# Nanobody designs against V-type ATP synthase subunit F

The target was V-type ATP synthase subunit F from the TACK group.

Target sequence: MGTSLRVSKGTIAVVGDETFVLGFRVAGAKKYFVVDVSAPEGVLKNELAQIFNSIYNDPDINLVIVHDALKSIVDKIRRALTHPLVIYVPDIKTASKMDVKEYYSSLIRRYLGISLELR

Starting nanobody, numbered sequentially rather than by an antibody scheme: QVQLVESGGGLVQAGGTLKLSCAASGSTRGIYNMAWYRQAPGKQRELVASIPSNGETYYADSVKGRFTISKDNAENTLYLRMNSLKPEDTAVYYCKAYAFRSDGQDQYWGQGTQVTVSS

Folding the sequences together gives this model.
């Protein structure tokens, strides 16, 4: 492998409720979009459509981590593209404070590596 | 930063009409959704109505047909016209704004304005 290639580390966007987003913020993710995952579907659809439009207009975002409760709506809104990579992650609401930070950090490290490879 | 200032609350008799205003100032260009919430004593804050920049307005079932949300983009002012008021509409009413930032999203709340509906 050649030099330490200037890898523009992809920015990770996180979409979920406040606690979900907070977990990924403390683990180092840089873009955060808070929604009420229990809101009526019409409200969520409108909000998520605008969030994803913002995400698609940001070329630095390589990976989008989405609370899995939003999957049915997001699948109808998002584009069928390989970039950015969209993954759905379950919320771990009962985890201890230490478990939550360690859990989200490991997810970021794994999926950040995948996102950089998919460029 | 966005500042939100509500006005127009007060005491009104059942069946009456009231119009709430919420003036937004500061960095308002990124606002993509605005909403009215309310919180009655001892209750959780609940979404009353929302008006996204793109997409459909939303009304809670308890206020449909009685309340009208609107926005004056030139004045950056959100309104809630409340007709046929009932004692159960008694609450502190809060303005909320959702805005895109370089690091994702911020949410802003006003200080609230009291609406009291007497029977």
């Amino acid at each position: 492998m050649g030099t330490s290639l200037r890898v523009s580390k992809g920015t990770i966007a996180v979409v979920g409720d406040e606690t979900f987003v907070l977990g990924f913020r403390v683990a180092g993710a840089k873009k955060y979009f808070v929604v009420d995952v229990s809101a009526p579907e019409g409200v969520l659809k409108n909000e998520l459509a605008q969030i994803f439009n913002s995400i698609y207009n940001d070329p630095d975002i390589n990976l989008v981590i989405v609370h899995d409760a939003l999957k049915s709506i997001v699948d109808k809104i998002r584009r069928a593209l390989t970039h950015p990579l969209v993954i759905y992650v379950p919320d771990i609401k009962t985890a201890s404070k230490m478990d939550v930070k360690e859990y989200y950090s490991s997810l970021i490290r794994r999926y950040l590596g995948i996102s950089l490879e998919l460029r | 930063q966005v500042q939100l200032v509500e006005s127009g609350g007060g005491l009104v008799q059942a069946g009456g009409t009231l119009k709430l205003s919420c003036a937004a100032s500061g960095s308002t260009r990124g606002i993509y959704n605005m909403a009215w919430y309310r919180q009655a004593p001892g209750k959780q804050r609940e979404l009353v109505a929302s008006i996204p920049s793109n997409g459909e307005t939303y009304y809670a079932d308890s206020v449909k047909g009685r309340f009208t949300i609107s926005k004056d983009n030139a004045e950056n002012t959100l309104y809630l016209r409340m007709n046929s008021l009932k004692p159960e509409d008694t609450a502190v009413y809060y303005c909320k704004a959702y805005a895109f930032r370089s690091d994702g999203q911020d949410q802003y709340w006003g200080q609230g304005t009291q609406v009291t509906v007497s029977s």

All structures and binding outcomes described here were computed, not measured.

## Design 1: P52L, Y98R, D103S

Together, P52L in CDR2 and Y98R and D103S in CDR3 were predicted to strengthen binding greatly. The starting nanobody had no reliable modelled placement. Now binder L52 lay against target N46, R98 formed a salt bridge with target E47, and S103 paired backbone to backbone with target Y32. Charge complementarity and strand pairing plausibly helped, though no replacement was isolated. All three were carried forward.

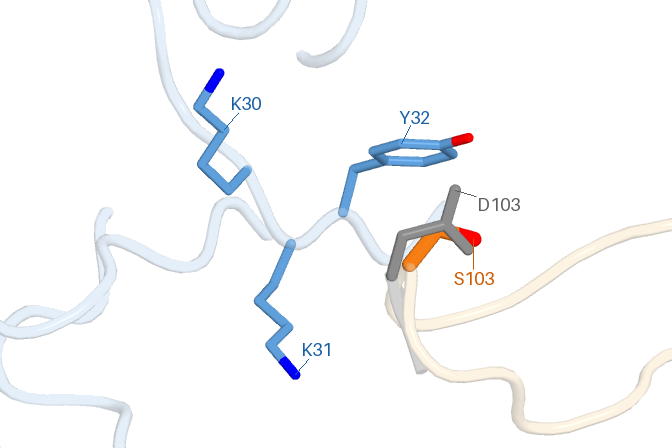
D103S beside target K30, K31 and Y32, with the old side chain gray, the new one orange and target residues blue. Dashes in these pictures mark polar contacts in a single prediction; only those that persist from model to model count as bonds in the text.

## Design 2: Y58F, G104S

With Y58F in CDR2 and G104S in CDR3, the nanobody underperformed badly in silico and could no longer be placed reliably. Binder Y58 had rested on target P40 and V43, while G104 grazed target K31 to F33. Losing either the tyrosine hydroxyl or glycine's backbone freedom could have been responsible.

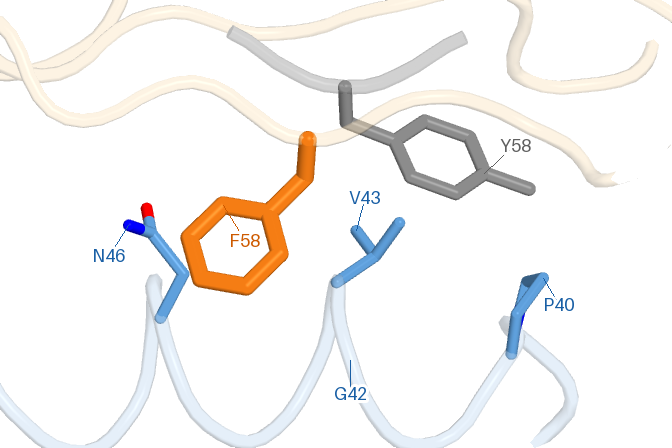
Y58F with target P40, G42, V43 and N46.

## Design 3: Y32R, E56Q, D106W

Combining Y32R, E56Q and D106W, one in each CDR, was expected to reduce affinity sharply. Binder Y32 had hydrogen-bonded to target E47 and leaned on Q50, E56 had bonded to target N46, and D106 was peripheral. No dependable complex emerged, leaving the cause unresolved.

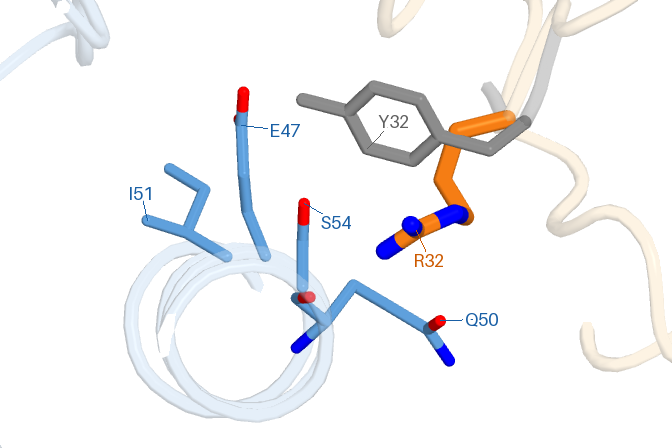
Y32R laid onto the earlier design's pose, near target E47, Q50, I51 and S54.

## Design 4: R29S, R98Y, Q105N

R29S, R98Y and Q105N were predicted to be harmless as a set. Binder position 29, in CDR1, made no lasting contact either way. Y98 still touched target E47 but could not form the salt bridge. The shorter N105 lost its bond to E47 while retaining those to the target backbone at Y32 and V34. Gains and losses may have cancelled, and the set was not kept.

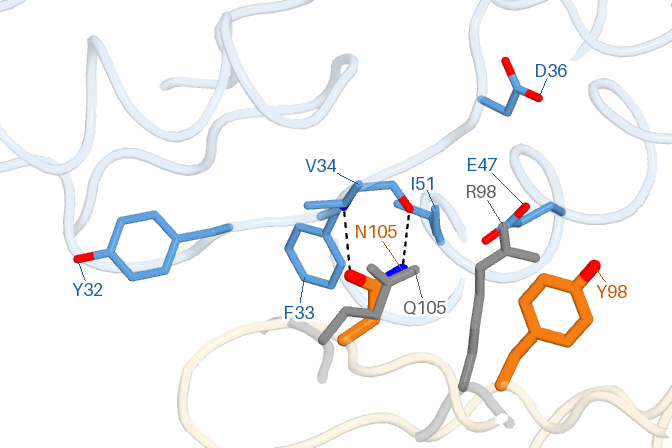
Q105N and R98Y with target Y32, F33, V34, D36, E47 and I51.

## Design 5: Y58F, S102T, G104S

Y58F, S102T and G104S made a design that fell far below the best design so far in silico, with no trustworthy placement. Binder S102 had bonded to target K31 through its backbone, which threonine could also offer. The other two replacements had produced a similar result in design 2, so S102T was not needed to explain it.

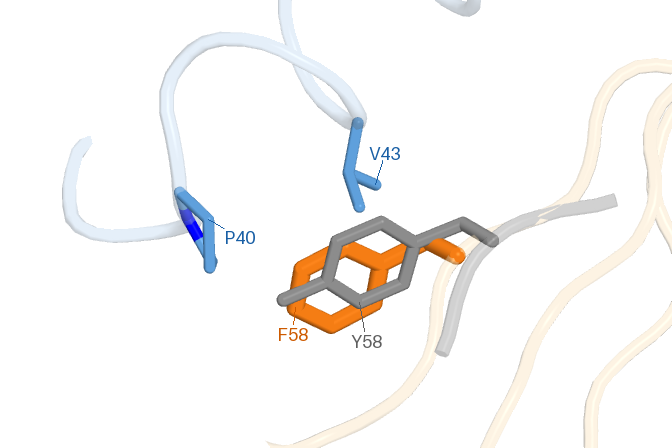
Y58F beside target P40 and V43.

## Design 6: G104Y, Q105F

The adjacent replacements G104Y and Q105F were predicted to be very harmful. Binder Q105 had hydrogen-bonded to target Y32, V34 and E47, and phenylalanine has no polar side chain to offer. Two new rings may also have crowded the paired backbones, although the complex was too uncertain to show this.

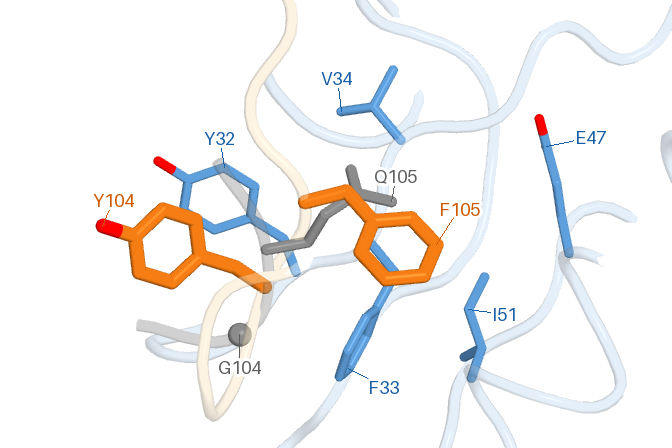
Q105F and G104Y with target Y32, F33, V34, E47 and I51.

## Design 7: F100L, S103R

A large loss of predicted affinity followed F100L and S103R, and the placement became unreliable. Binder F100 had nestled among target F33, Q50, I51 and S54, between strand and helix. Leucine may have filled that space poorly, or the arginine may have been unwelcome near target K30 and K31.

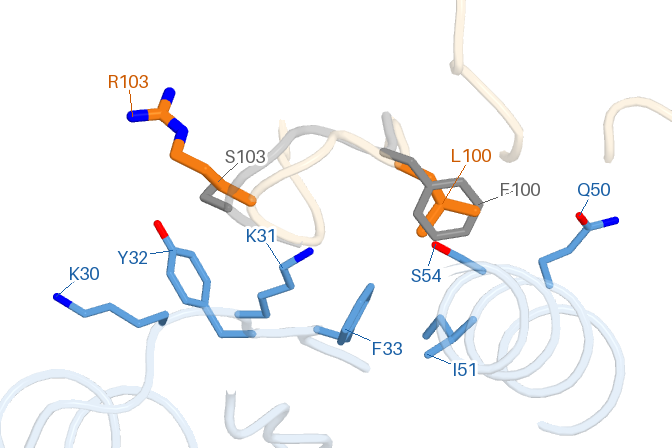
F100L and S103R with target K30 to F33, Q50, I51 and S54.

## Design 8: R98G, S103A

R98G with S103A was expected to weaken binding severely, and no credible complex was obtained. Glycine removed the binder side chain that had paired with target E47 and may have loosened the base of CDR3. Alanine could in principle preserve the backbone bond to target Y32, making R98G the likelier cause.

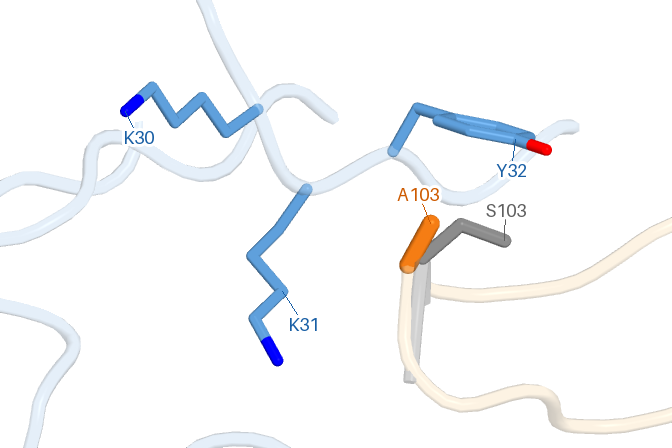
S103A near target K30, K31 and Y32.

## Design 9: R101I, Q105N

R101I and Q105N were expected to enhance affinity substantially. Binder position 101 made no persistent contact before or after, and N105 kept the bonds to target Y32 and V34 while giving up E47. Elsewhere, binder S53 gained a hydrogen bond to target Q50, L52 reached V43, and framework L47 moved from V43 to P40.

The loop may have seated better, but the contacts did not reveal which replacement mattered. Both were kept, making this the best design so far.

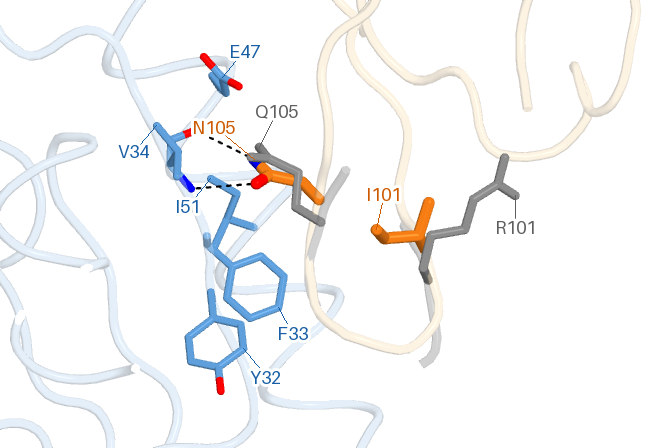
Q105N and R101I with target Y32, F33, V34, E47 and I51.

## Design 10: N54D, R98Y

The pair N54D and R98Y was predicted to weaken binding greatly. Binder position 54, in CDR2, only brushed target N46 in either form. Y98 lost arginine's salt bridge to target E47 and its bond to the V34 backbone, and the binder shifted, pulling its Y32 off E47. R98Y had been tolerated in design 4, so any cost apparently depended on the surrounding sequence.

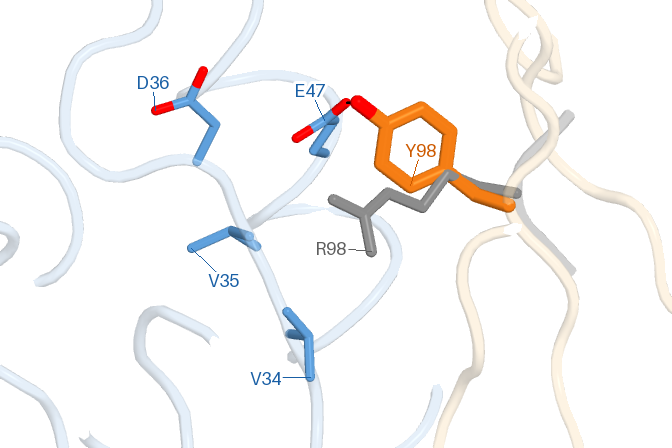
R98Y with target V34, V35, D36 and E47.

## Design 11: N54D, S102P

Predicted affinity was essentially unchanged by N54D and S102P, and neither was kept. Binder D54 remained marginal to target N46, while P102 preserved the backbone bond to target K31, presumably through its carbonyl. Tolerance of N54D here pointed to R98Y as the main liability in design 10.

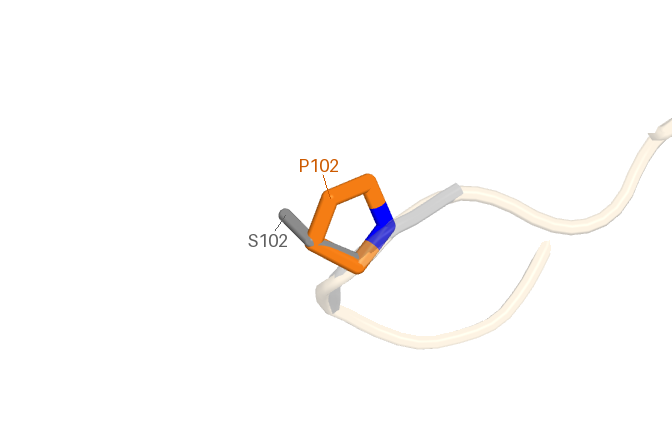
S102P, with no target residue close enough to be drawn.

## Design 12: L52T, S102P, Q107K

L52T, S102P and Q107K performed about as well in silico as the best design so far, without displacing it. Binder T52 only skimmed target N46 and Q50, whereas leucine had covered V43 and N46. P102 kept its bond to target K31. In CDR3, K107 added a salt bridge to target E18, possibly offsetting the lost packing.

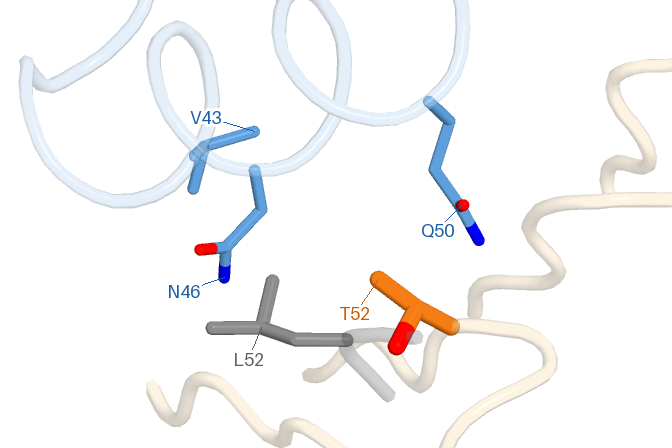
L52T with target V43, N46 and Q50.

## Design 13: S103F, G104V

The design carrying S103F and G104V plainly underperformed in silico. Binder F103 kept the backbone pairing with target Y32 and leaned on K31, while V104 lay against target Y32. However, binder S102 lost its bond to target K31, and L52 left V43. The added bulk may have strained the loop more than the new contacts repaid.

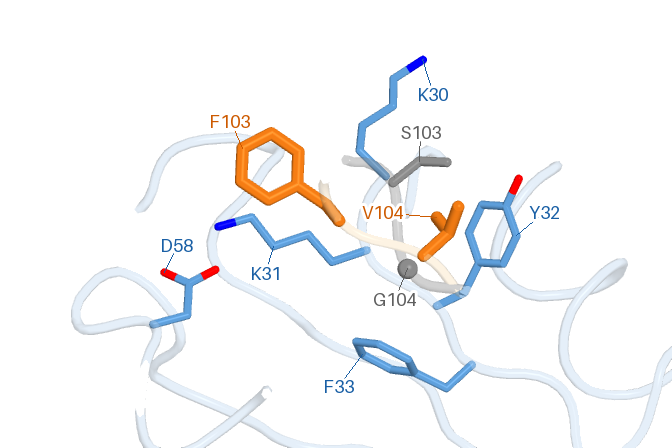
S103F and G104V with target K30 to F33 and D58.

## Design 14: L52T, Q107K

L52T and Q107K were predicted to be harmless but no improvement, and were set aside. Binder T52 retained contact with target N46 but not V43, and K107 again paired with target E18. The near match to design 12 suggested that its proline had contributed little.

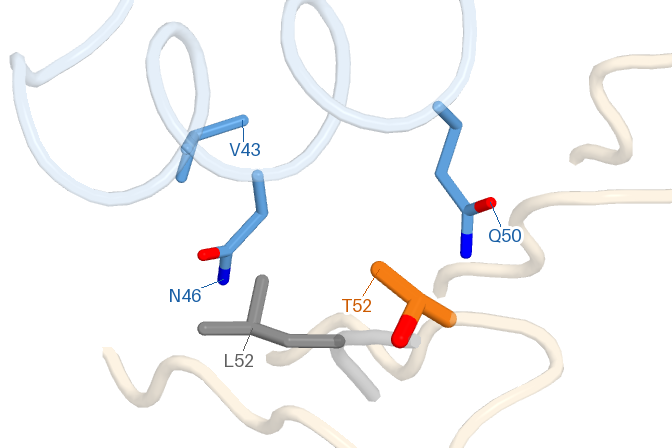
L52T beside target V43, N46 and Q50.

## Design 15: Y32S, G104W

Replacements Y32S and G104W were expected to reduce affinity steeply. Binder S32 bonded to target Q50 but no longer reached E47, and W104 made only slight contact with target Y32. The binder shifted, and its N33 gained hydrogen bonds to the target helix while S53 lost its hold on Q50. The new polar contacts apparently could not make up for the original fit.

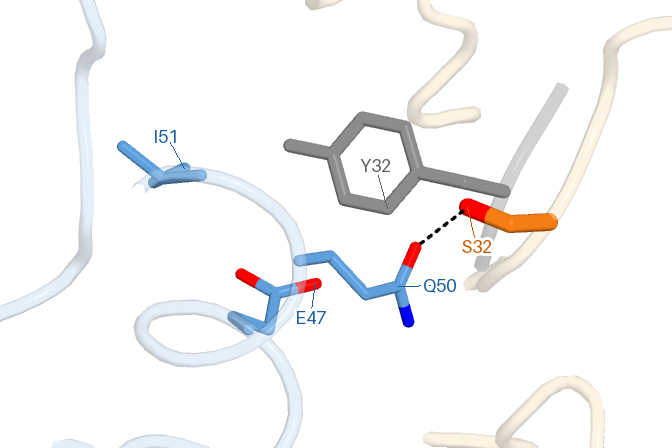
Y32S with target E47, Q50 and I51.

## Design 16: R98N, F100Y, S102N

Taken together, R98N, F100Y and S102N were predicted to be strongly harmful. Binder N98 offered target E47 a neutral hydrogen bond in place of the salt bridge. Y100 bonded to the backbone of target Q50 but lost phenylalanine's packing, perhaps because the hydroxyl suited that partly nonpolar site poorly. N102 kept the bond to target K31, so the first two replacements were the likelier causes.

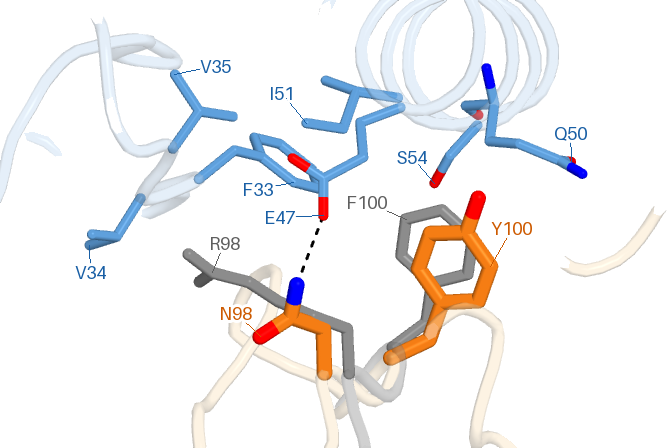
F100Y and R98N with target F33, V34, V35, E47, Q50, I51 and S54.

## Design 17: S53T, Y58L, R98Q

Binding was predicted to weaken markedly with S53T, Y58L and R98Q. Binder T53 lost serine's hydrogen bonds to target N46 and Q50, L58 traded target P40 for G42, and Q98 hardly reached target V34 or E47. The binder shifted, and with several anchors disturbed, no single replacement could be blamed.

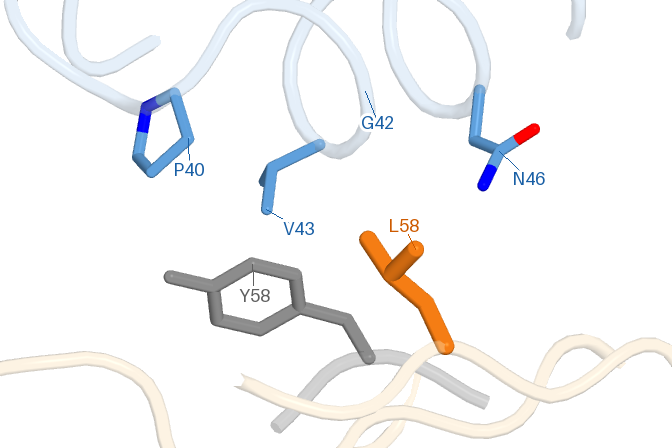
Y58L with target P40, G42, V43 and N46.

## Design 18: A99V, S102P, Q107K

A99V, S102P and Q107K left expected affinity about level and were not adopted. Binder position 99 made no lasting contact, and P102 again bonded to target K31. This time K107 only grazed target E18, suggesting that the earlier salt bridge was a marginal one.

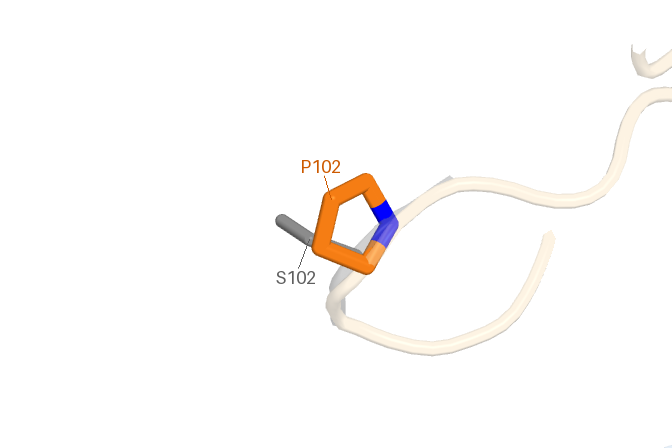
S102P, shown without target residues because none lay close enough.

## Final design and target preferences

Design 9 was the best overall. It carried P52L, Y98R, R101I, D103S and Q105N, far outperformed the start in silico, and had a confidently modelled interface.

Final sequence: QVQLVESGGGLVQAGGTLKLSCAASGSTRGIYNMAWYRQAPGKQRELVASILSNGETYYADSVKGRFTISKDNAENTLYLRMNSLKPEDTAVYYCKARAFISSGNDQYWGQGTQVTVSS

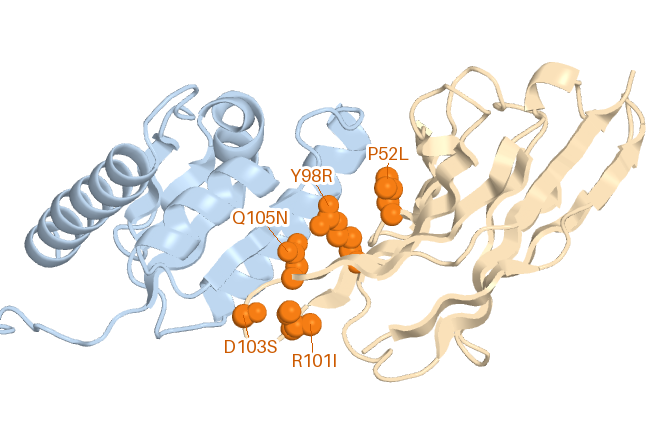
The final complex, with the target pale blue, the binder pale orange and side chains that differ from the start as orange spheres.

The predictions favored a CDR3 that followed the target's K31 to V34 strand, held by hydrogen bonds from binder S102, S103 and N105. They favored arginine at binder 98 opposite target E47, and phenylalanine at 100 among target F33, Q50, I51 and S54. Along the target helix and preceding loop, binder Y32 and S53 supplied hydrogen bonds, while L47, L52 and Y58 supplied packing.

Binder positions 52, 54, 99, 102 and 107 tolerated some change without predicted gain. Although replacements were never tested singly, the predictions argued against adding a side chain at binder G104, putting bulk at 103, removing the charge at 98, or replacing Y32, S53, Y58 or F100.